Antibody binding at a glycine-rich, largely nonpolar site on ferredoxin

This site on ferredoxin posed a problem of grip. Much of it consisted of glycine, alanine, valine and proline, whose side chains offer little to bury and cannot form hydrogen bonds, and its charged groups lay mostly around the edges. The binder was an antibody Fv, numbered here sequentially along each chain. Its residues are marked VH or VL, and unmarked residues belong to the target. All structures and binding outcomes were predicted by computation, and none was measured.

Target sequence: MATYKIIYDREACIGAGVCAAVADKVWVMNDDGKADLVGGKEENGKWVREIDESELEANKQAAEGCPAVVIEIVNKDTDEKVFPK

Starting Fv: VH: DVQLQESGPSLVKPSQTLSLTCSVTGDTSTYYIWSWIRKFPGNRLEYMGYVVITGSIYYNPSLKSRISITRDTSKNQYYLDLNSVTTEDTATYYCANNLGAYWGQGTLVTVSA VL: DIVLTQSPATLSVTPGNSVSLSCRASQSVSEALHWYQQKSHESPRLLIKYASELESGIPSRFRGRGRGTRFRLSINSVETEDFGMYFCQQTRTELFTFGGGTKLEIK

Modelled complex:
């Protein structure tokens, strides 16, 4: 069961590619030089996807690998922010 | 834990190239960005550029005509070359990882005739 | 370029009192704003990352807050080892920039 939500600001992505390098099941690089959130849906100008506990650590590393804060992670059950804290 | 150490000359003449090495030891598996930063007399910090683990390199536009950052992943070393230095390049030079989770000790480079 | 303006330039305080340092960004940096301490003859030391997250090993008397363009670093009950320079840094854009710093000195 999915327990976490990724919120991705694609317009702010600078294209460093760290997320695709560390979490390639969830992130791929697009031809325009920005990352895509695989299986994501666009909501209110950002891309959103659910992940389960098994993907959490890799996606925390992906979020920390882009210090611009274009990737946020929240606990879906509690609304508690996982990244940024 | 990670340790970073800068090495290179402490005195460089104007118009020469300043060359520094950052040597890294320890477990680097969670660090994605490797940076060069300098501190001028008067406590002003300047981010010179950085390399990400994907191989991409980003330079401060004010330095882009003179700066080169390279790496040797087999030696865990990162290199800074700054061409055509002037006395305005006198500063303490640091290497650091990610958001500065670890910094080298810094090396003072004086540019003087 | 994103300009970070720190104020005050110098802040004098008696140990035991609390202080608050300001960092203002010329445009929004979301939460991509970080705080560093640098004491004389030492390398910078990361205190707060992502506006409010305390770095491991940093005393809890340090607290960061803010989002967007206005950020503050608070030090509750300043200790003698806290005197030195404090810098904010943004990483929102490709060019990372630092503020001009605040000197925290003994009153």
């Amino acid at each position: 069961m999915a327990t976490y939500k990724i919120i991705y600001d694609r317009e702010a992505c600078i294209g460093a590619g760290v997320c695709a390098a560390v979490a390639d099941k969830v992130w791929v690089m697009n031809d325009d030089g920005k990352a895509d959130l695989v299986g994501g849906k666009e909501e209110n100008g950002k891309w959103v996807r659910e992940i389960d506990e098994s993907e959490l650590e890799a996606n925390k590393q992906a979020a920390e690998g882009c210090p611009a804060v274009v990737i946020e992670i929240v606990n879906k059950d509690t609304d508690e922010k996982v990244f940024p804290k | 834990d990670v340790q970073l150490q800068e090495s290179g000359p402490s005195l460089v003449k104007p118009s020469q190239t300043l060359s520094l090495t950052c040597s890294v030891t320890g477990d680097t598996s969670t660090y994605y960005i490797w940076s060069w930063i300098r501190k001028f007399p008067g406590n002003r910090l300047e981010y010179m550029g950085y390399v990400v683990i994907t191989g991409s390199i980003y330079y401060n536009p004010s330095l882009k005509s003179r700066i080169s950052i390279t790496r040797d992943t087999s030696k865990n070393q990162y290199y800074l070359d700054l061409n055509s230095v002037t006395t305005e390049d006198t500063a303490t030079y640091y290497c650091a990882n990610n958001l500065g989770a670890y910094w080298g000790q810094g090396t003072l480079v004086t540019v003087s005739a | 370029d994103i300009v970070l303006t720190q104020s005050p330039a110098t802040l004098s305080v008696t140990p035991g009192n609390s202080v608050s340092l300001s960092c203002r960004a010329s445009q929004s940096v979301s939460e991509a704003l970080h705080w560093y301490q640098q004491k004389s003859h030492e390398s910078p030391r990361l205190l707060i990352k992502y506006a409010s997250e305390l770095e491991s090993g940093i005393p809890s008397r340090f607290r960061g807050r803010g989002r967007g363009t206005r950020f503050r670093l608070s030090i509750n009950s300043v200790e003698t080892e806290d005197f030195g320079m404090y810098f904010c840094q943004q990483t929102r854009t490709e060019l990372f920039t630092f503020g001009g710093g605040t000197k925290l000195e003994i009153k």

In the starting model, VH Y32 lay against helical V18, V22 and G65, while VH T54 hydrogen-bonded to the backbone of A16. VL T91 and VL R92 held the backbone of the P67–V69 loop, and salt bridges joined VL R92 to D9 and VL E31 to K81. Each mutant was built from, and compared with, the best design so far, called the incumbent.

1. With VH S56R, predicted binding was stronger. The serine in CDR-H2 had only grazed A16, whereas arginine hydrogen-bonded to the backbone of I14 and G15. VH Y58 also gained backbone bonds to I14 and A16, and VH V52 settled against A16. A long hydrogen-bond donor probably suited a loop whose polar groups are all in its main chain. This mutant became the incumbent.

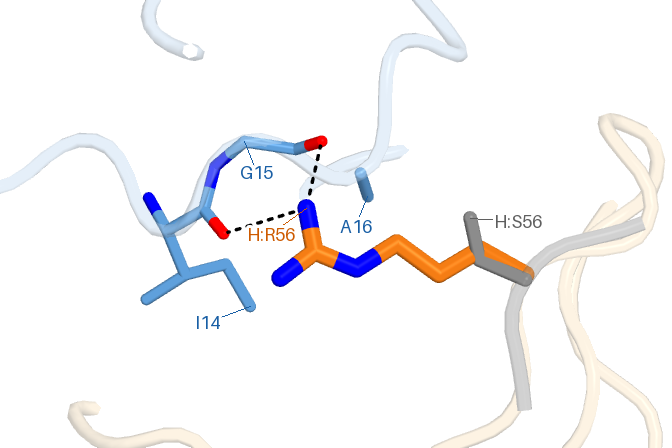
VH S56R beside I14, G15 and A16, with the old side chain in gray, the new one in orange and target residues in blue. The close-ups each come from a single predicted structure, whose polar contacts are dashed; some don't hold up in repeat predictions, and the text doesn't count them.

2. VL F96Y left predicted binding about the same. Either ring only brushed P67, and the added hydroxyl found no target partner. VH R56 gained packing on G15 and A16, while VH Y58 lost its bond to A16. The incumbent stayed.

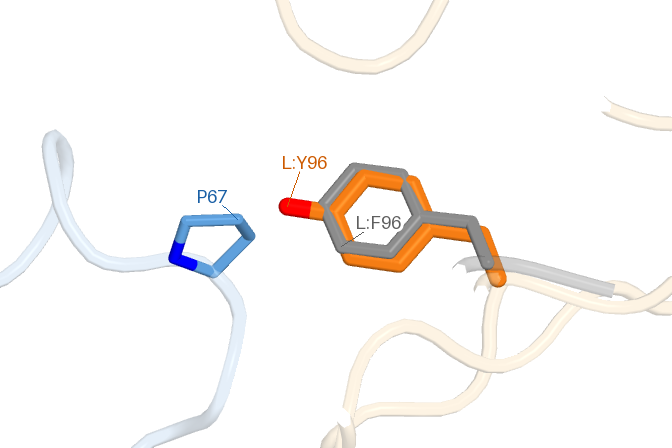
VL F96Y with P67.

3. Together, VH Y32Q, V52M and T54M were predicted to diminish binding. Glutamine gave up the tyrosine's hold on V18, V22 and G65. VH M52 shifted from A16 to I14 and G15, and VH M54 lost the threonine's backbone bond and scarcely reached G17. VH R56 and VH Y58 also lost backbone bonds. Either the missing ring or the disturbed CDR-H2 could have been responsible, and the set was dropped.

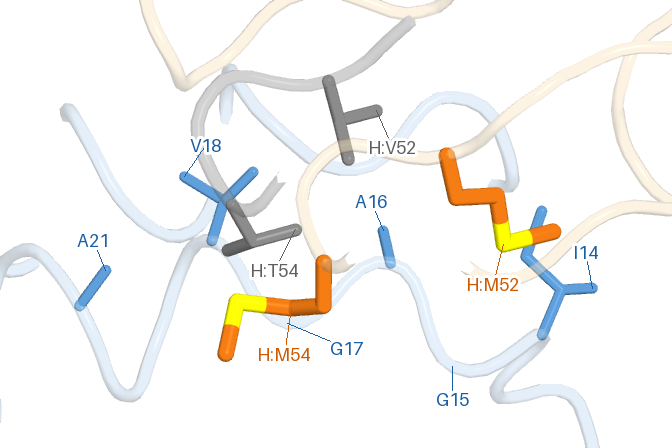
VH T54M and V52M along the I14–V18 stretch and A21.

4. VH Y32W made no appreciable difference to predicted binding. Tryptophan covered V18, V22 and G65 as tyrosine had and extended to Q61, while VL E53 lost contact with K85. The helical patch apparently accepted either ring, so the incumbent kept tyrosine.

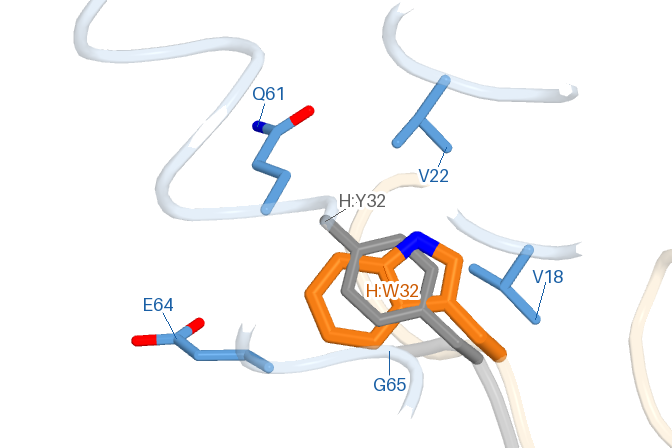
VH Y32W facing V18, V22, Q61, E64 and G65.

5. Predicted binding was far weaker for the mutant combining VH V52L with VL A32Y, T91I and E94Q, and it was discarded. The original residues had contacted A16, A68, P67 and I14, respectively, but the mutant could not be placed reliably on the target, so its contacts were unknown. Isoleucine lacks the hydroxyl that VL T91 could offer the P67 backbone, and tyrosine might have crowded A68, but both explanations were conjecture.

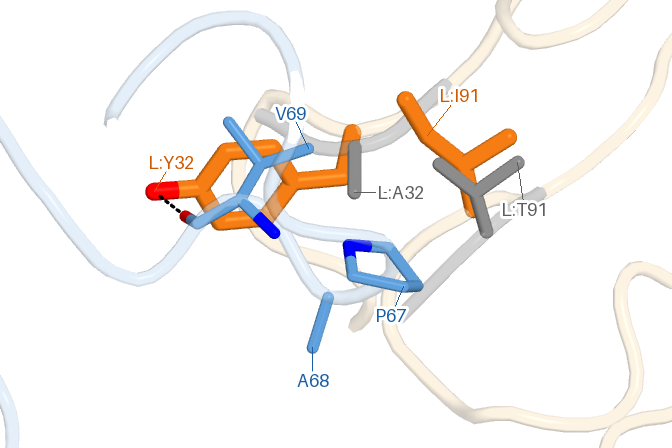
VL A32Y and T91I with P67, A68 and V69.

6. VH I33W and T54I, made with VL E31Q, were predicted to boost binding. Tryptophan kept the P67 contact and added G65. Isoleucine traded the threonine's backbone bond for packing on A16 while retaining G17, and glutamine stayed on P84 without the K81 salt bridge. Broader nonpolar coverage may have outweighed the lost polar contacts, though no single replacement could be credited. All three were carried forward.

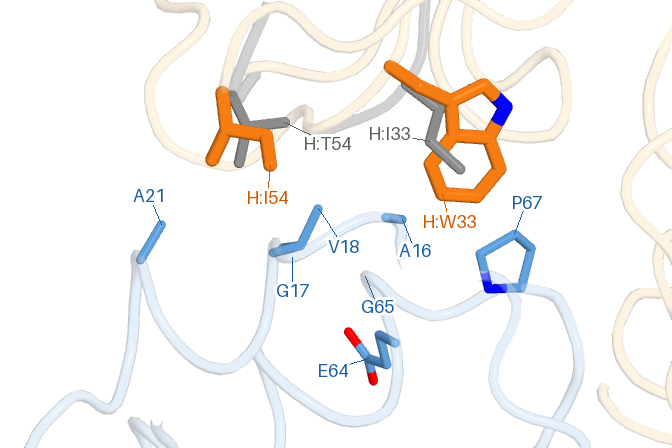
VH T54I and I33W with A16, G17, G65, P67 and neighboring target residues.

7. The next mutant carried VH Y32W with VL Y50D and R92W, and its predicted binding was much weaker. VL Y50 had by then bonded to the E64 backbone and packed on V69 and F83, a surface that aspartate hardly reached. VL W92 rested on A12 and A68 but lost the arginine's D9 salt bridge and its backbone bonds to A68 and V69. Since VH Y32W had been neutral earlier, the VL replacements were the likelier cause. None was kept.

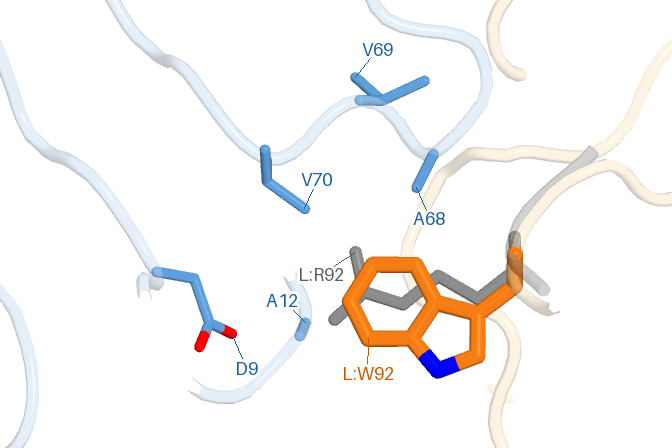
VL R92W among D9, A12, A68, V69 and V70.

8. VH T28S, Y32L, W33I and I54D were jointly predicted to diminish binding sharply. VH position 28 made no steady contact in either form. VH L32 kept only V18, VH I33 kept only P67, and VH D54 left A16 and barely met G17. Shrinking both rings and putting a carboxylate beside a nonpolar loop plausibly cost buried surface. The incumbent remained.

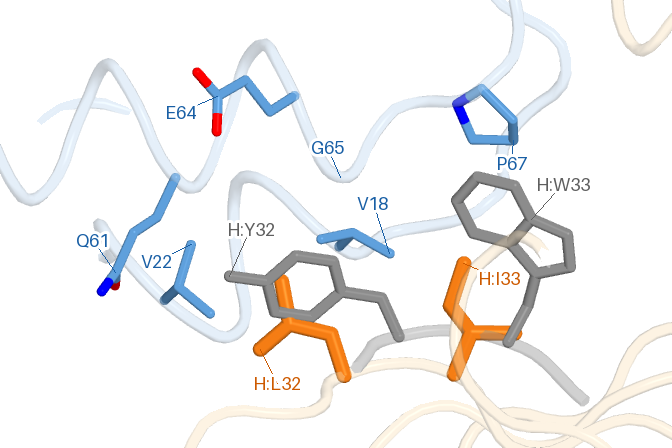
VH Y32L and W33I opposite V18, V22, Q61, E64, G65 and P67.

9. With VH Y50E plus VL A32T and Y50I, predicted binding was far weaker. Glutamate lost the VH tyrosine's faint contact with I14. VL T32 added a backbone bond to A68, while VL I50 packed on V69, F83 and P84 but lost the bond to E64. VH V52 and VH Y58 both let go of A16. The new hydrogen bond evidently did not make up for the other changes, and the mutant was set aside.

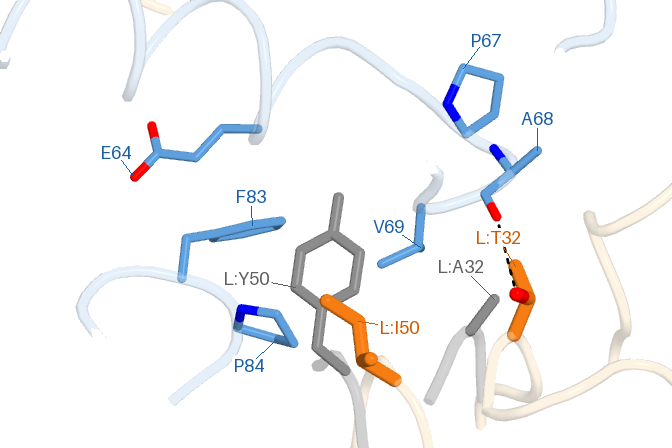
VL Y50I and A32T with E64, P67, A68, V69, F83 and P84.

10. VH Y32W, this time alone on the incumbent from mutant 6, left predicted binding essentially unchanged. It again added Q61 to the tyrosine's contacts and was not adopted. Its neutrality on this background strengthened the case against the VL pair in mutant 7.

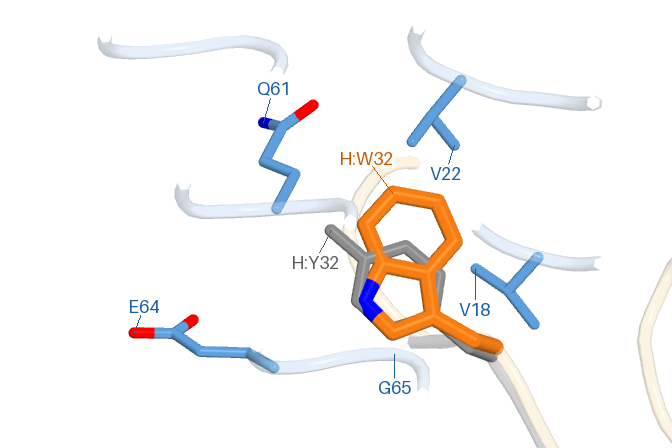
VH Y32W with V18, V22, Q61, E64 and G65.

11. VH R56E was predicted to diminish binding. Arginine had bonded to the I14 and G15 backbone, whereas glutamate made no lasting contact. VH Y58 lost its bonds to I14 and A16, and VH V52 came off A16. A carboxylate cannot donate hydrogen bonds to backbone carbonyls, which probably explained why this part of CDR-H2 loosened. Arginine was retained.

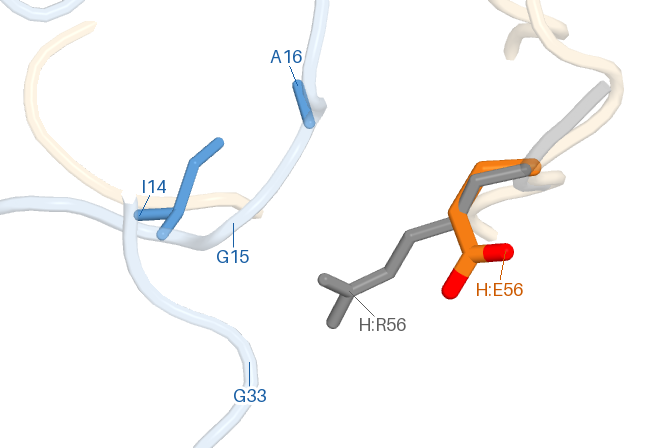
VH R56E near I14, G15, A16 and G33.

12. Combining VH I54L, R56D and Y58I with VL Y50F gave much weaker predicted binding. VH D56 and VH I58 lost all steady contact, including their predecessors' backbone bonds to the I14–A16 loop. VH L54 slid from A16 toward A21. VL F50 packed on E64, V69 and F83 without the tyrosine's hydrogen bond, and the salt bridge from VL R92 to D9 disappeared. The loss of CDR-H2 donors was a plausible cause, though it was not isolated. The incumbent stood.

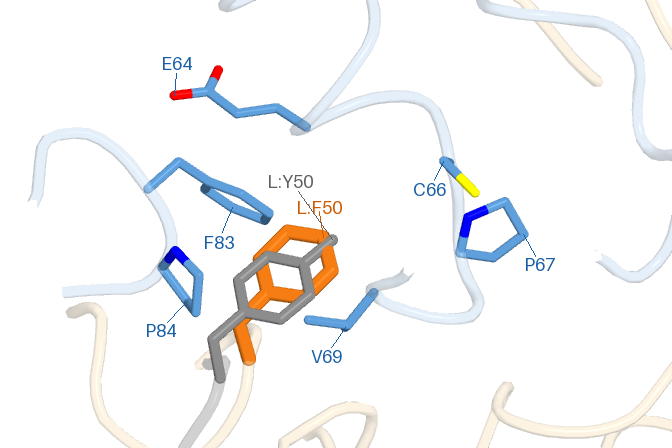
VL Y50F with E64, C66, P67, V69, F83 and P84.

13. Predicted binding was stronger with VH Y31F. Neither ring made steady contact with the target, so the contacts did not explain the gain. An indirect effect on the shape of CDR-H1 was possible but unproven. This mutant became the incumbent.

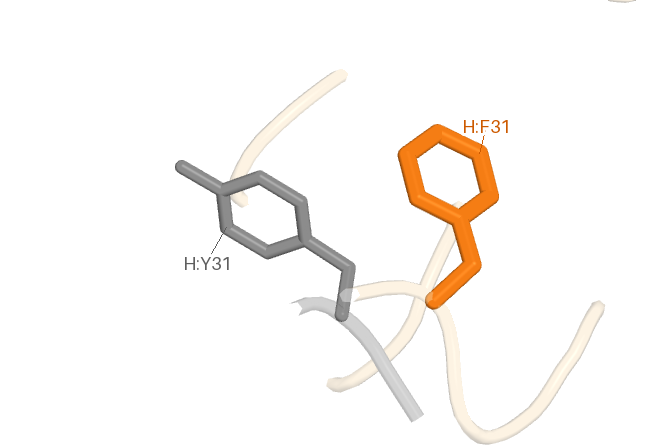
VH Y31F, with no target residue close enough to be drawn.

14. VH R56P was predicted to diminish binding greatly. In this incumbent, arginine bonded to the backbone of G15 and G33, whereas proline merely skimmed A16. VH Y58 lost its bonds to G15 and A16, and VL A32 lost V69. Besides removing a donor, proline restricts the backbone and may have distorted CDR-H2. It was not kept.

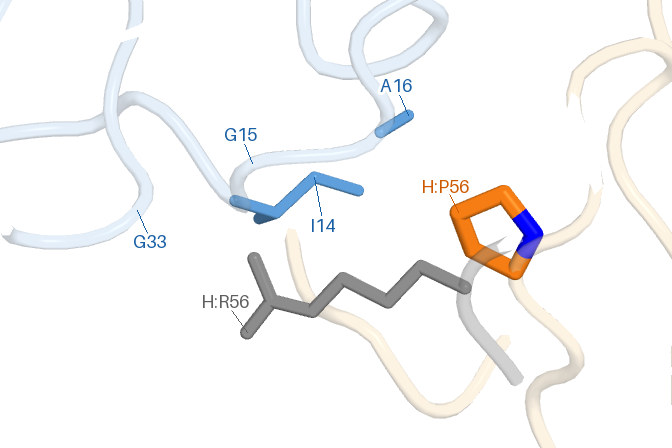
VH R56P near I14, G15, A16 and G33.

15. For VH Y32W and Y50F together with VL Q31V and Y50H, predicted binding was stronger. VH W32 kept V18 and V22, and VH F50 lost a marginal contact with I14. VL V31 held P84 and exchanged a backbone bond to K85 for packing on V69. VL H50 stayed against E64 and F83 but gave up V69 and the backbone bonds to E64 and C66. Elsewhere, VL R92 gained packing on A68, and VL E53 was no longer close to the like-charged E64. Better nonpolar fit and less repulsion may both have helped, though the source of the gain was not isolated. All four replacements entered the incumbent.

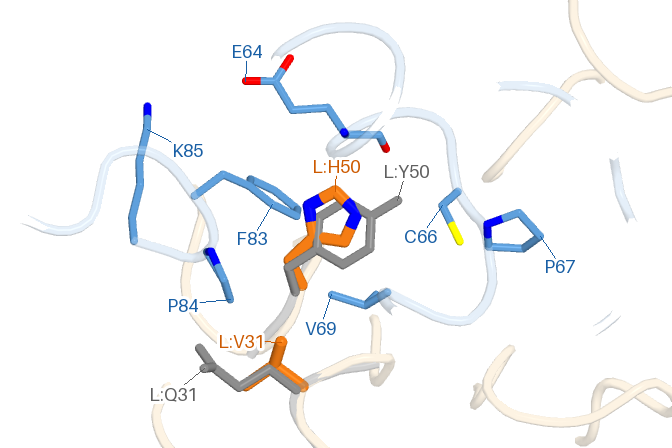
VL Y50H and Q31V with E64, C66, V69, F83, P84 and K85.

16. VH V52A and I54G, along with VL H50G and T91S, made predicted binding far weaker. VH A52 still met A16, and VL S91 preserved the threonine's contacts with P67 and A68. The glycines were the likelier liabilities: VH G54 lost G17 and hardly touched A16, while VL G50 lost both E64 and F83. VL R92 also lost its bond to V69. The incumbent was unchanged.

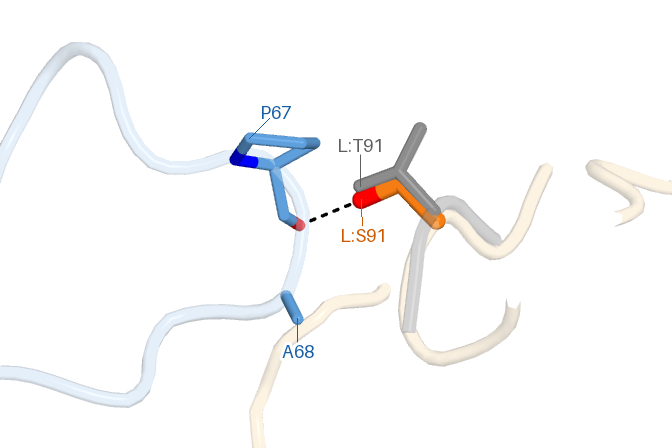
VL T91S beside P67 and A68.

17. With VH R56I, predicted binding was weaker. Isoleucine could not reproduce the arginine's bond to the G33 backbone and only glanced off G15 and A16, while VH I54 lost its packing on A16. Nonpolar bulk was apparently no substitute for a long donor, and arginine stayed.

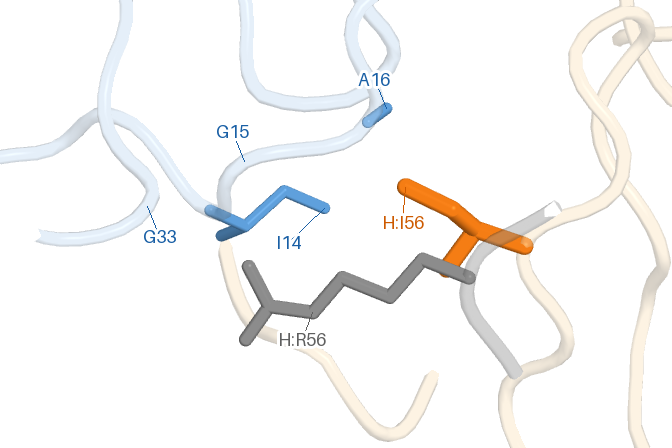
VH R56I near I14, G15, A16 and G33.

The best design overall was mutant 15, which differed from the start by VH Y31F, Y32W, I33W, Y50F, T54I and S56R and by VL E31V and Y50H. Its interface was modeled with confidence, and its predicted binding was far stronger than that of the starting Fv.

Final Fv: VH: DVQLQESGPSLVKPSQTLSLTCSVTGDTSTFWWWSWIRKFPGNRLEYMGFVVIIGRIYYNPSLKSRISITRDTSKNQYYLDLNSVTTEDTATYYCANNLGAYWGQGTLVTVSA VL: DIVLTQSPATLSVTPGNSVSLSCRASQSVSVALHWYQQKSHESPRLLIKHASELESGIPSRFRGRGRGTRFRLSINSVETEDFGMYFCQQTRTELFTFGGGTKLEIK

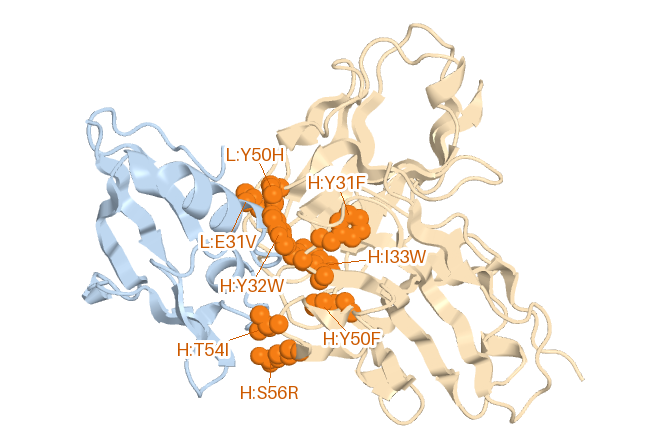
The whole final complex, with the target in pale blue, the binder in pale orange and the side chains that differ from the start as orange spheres.

Overall, the predictions favored hydrogen-bond donors directed at the target's loop backbone, flanked by nonpolar packing. The clearest preference was for arginine at VH 56, which outperformed serine, glutamate, proline and isoleucine in single replacements and accompanied the bonding of VH Y58 to I14–A16. VL T91 and VL R92 similarly held the P67–V69 backbone, with the arginine also pairing with D9, although neither was tested alone.

For packing, the favored designs had tyrosine or tryptophan at VH 32 over V18 and V22, tryptophan at VH 33 over P67, and valine and isoleucine at VH 52 and 54 along A16 and G17. They placed valine at VL 31 and alanine at VL 32 against V69, and tyrosine or histidine at VL 50 against E64 and F83. Most of these preferences came from combined replacements and were correspondingly less certain. Phenylalanine was favored at VH 31 for no visible reason, and the K81 salt bridge appeared dispensable. The changes to avoid, on these predictions, were acidic residues at VH 50, 54 or 56 or at VL 50, proline at VH 56, loss of the backbone-binding donors, and trimming the main packing side chains to small residues.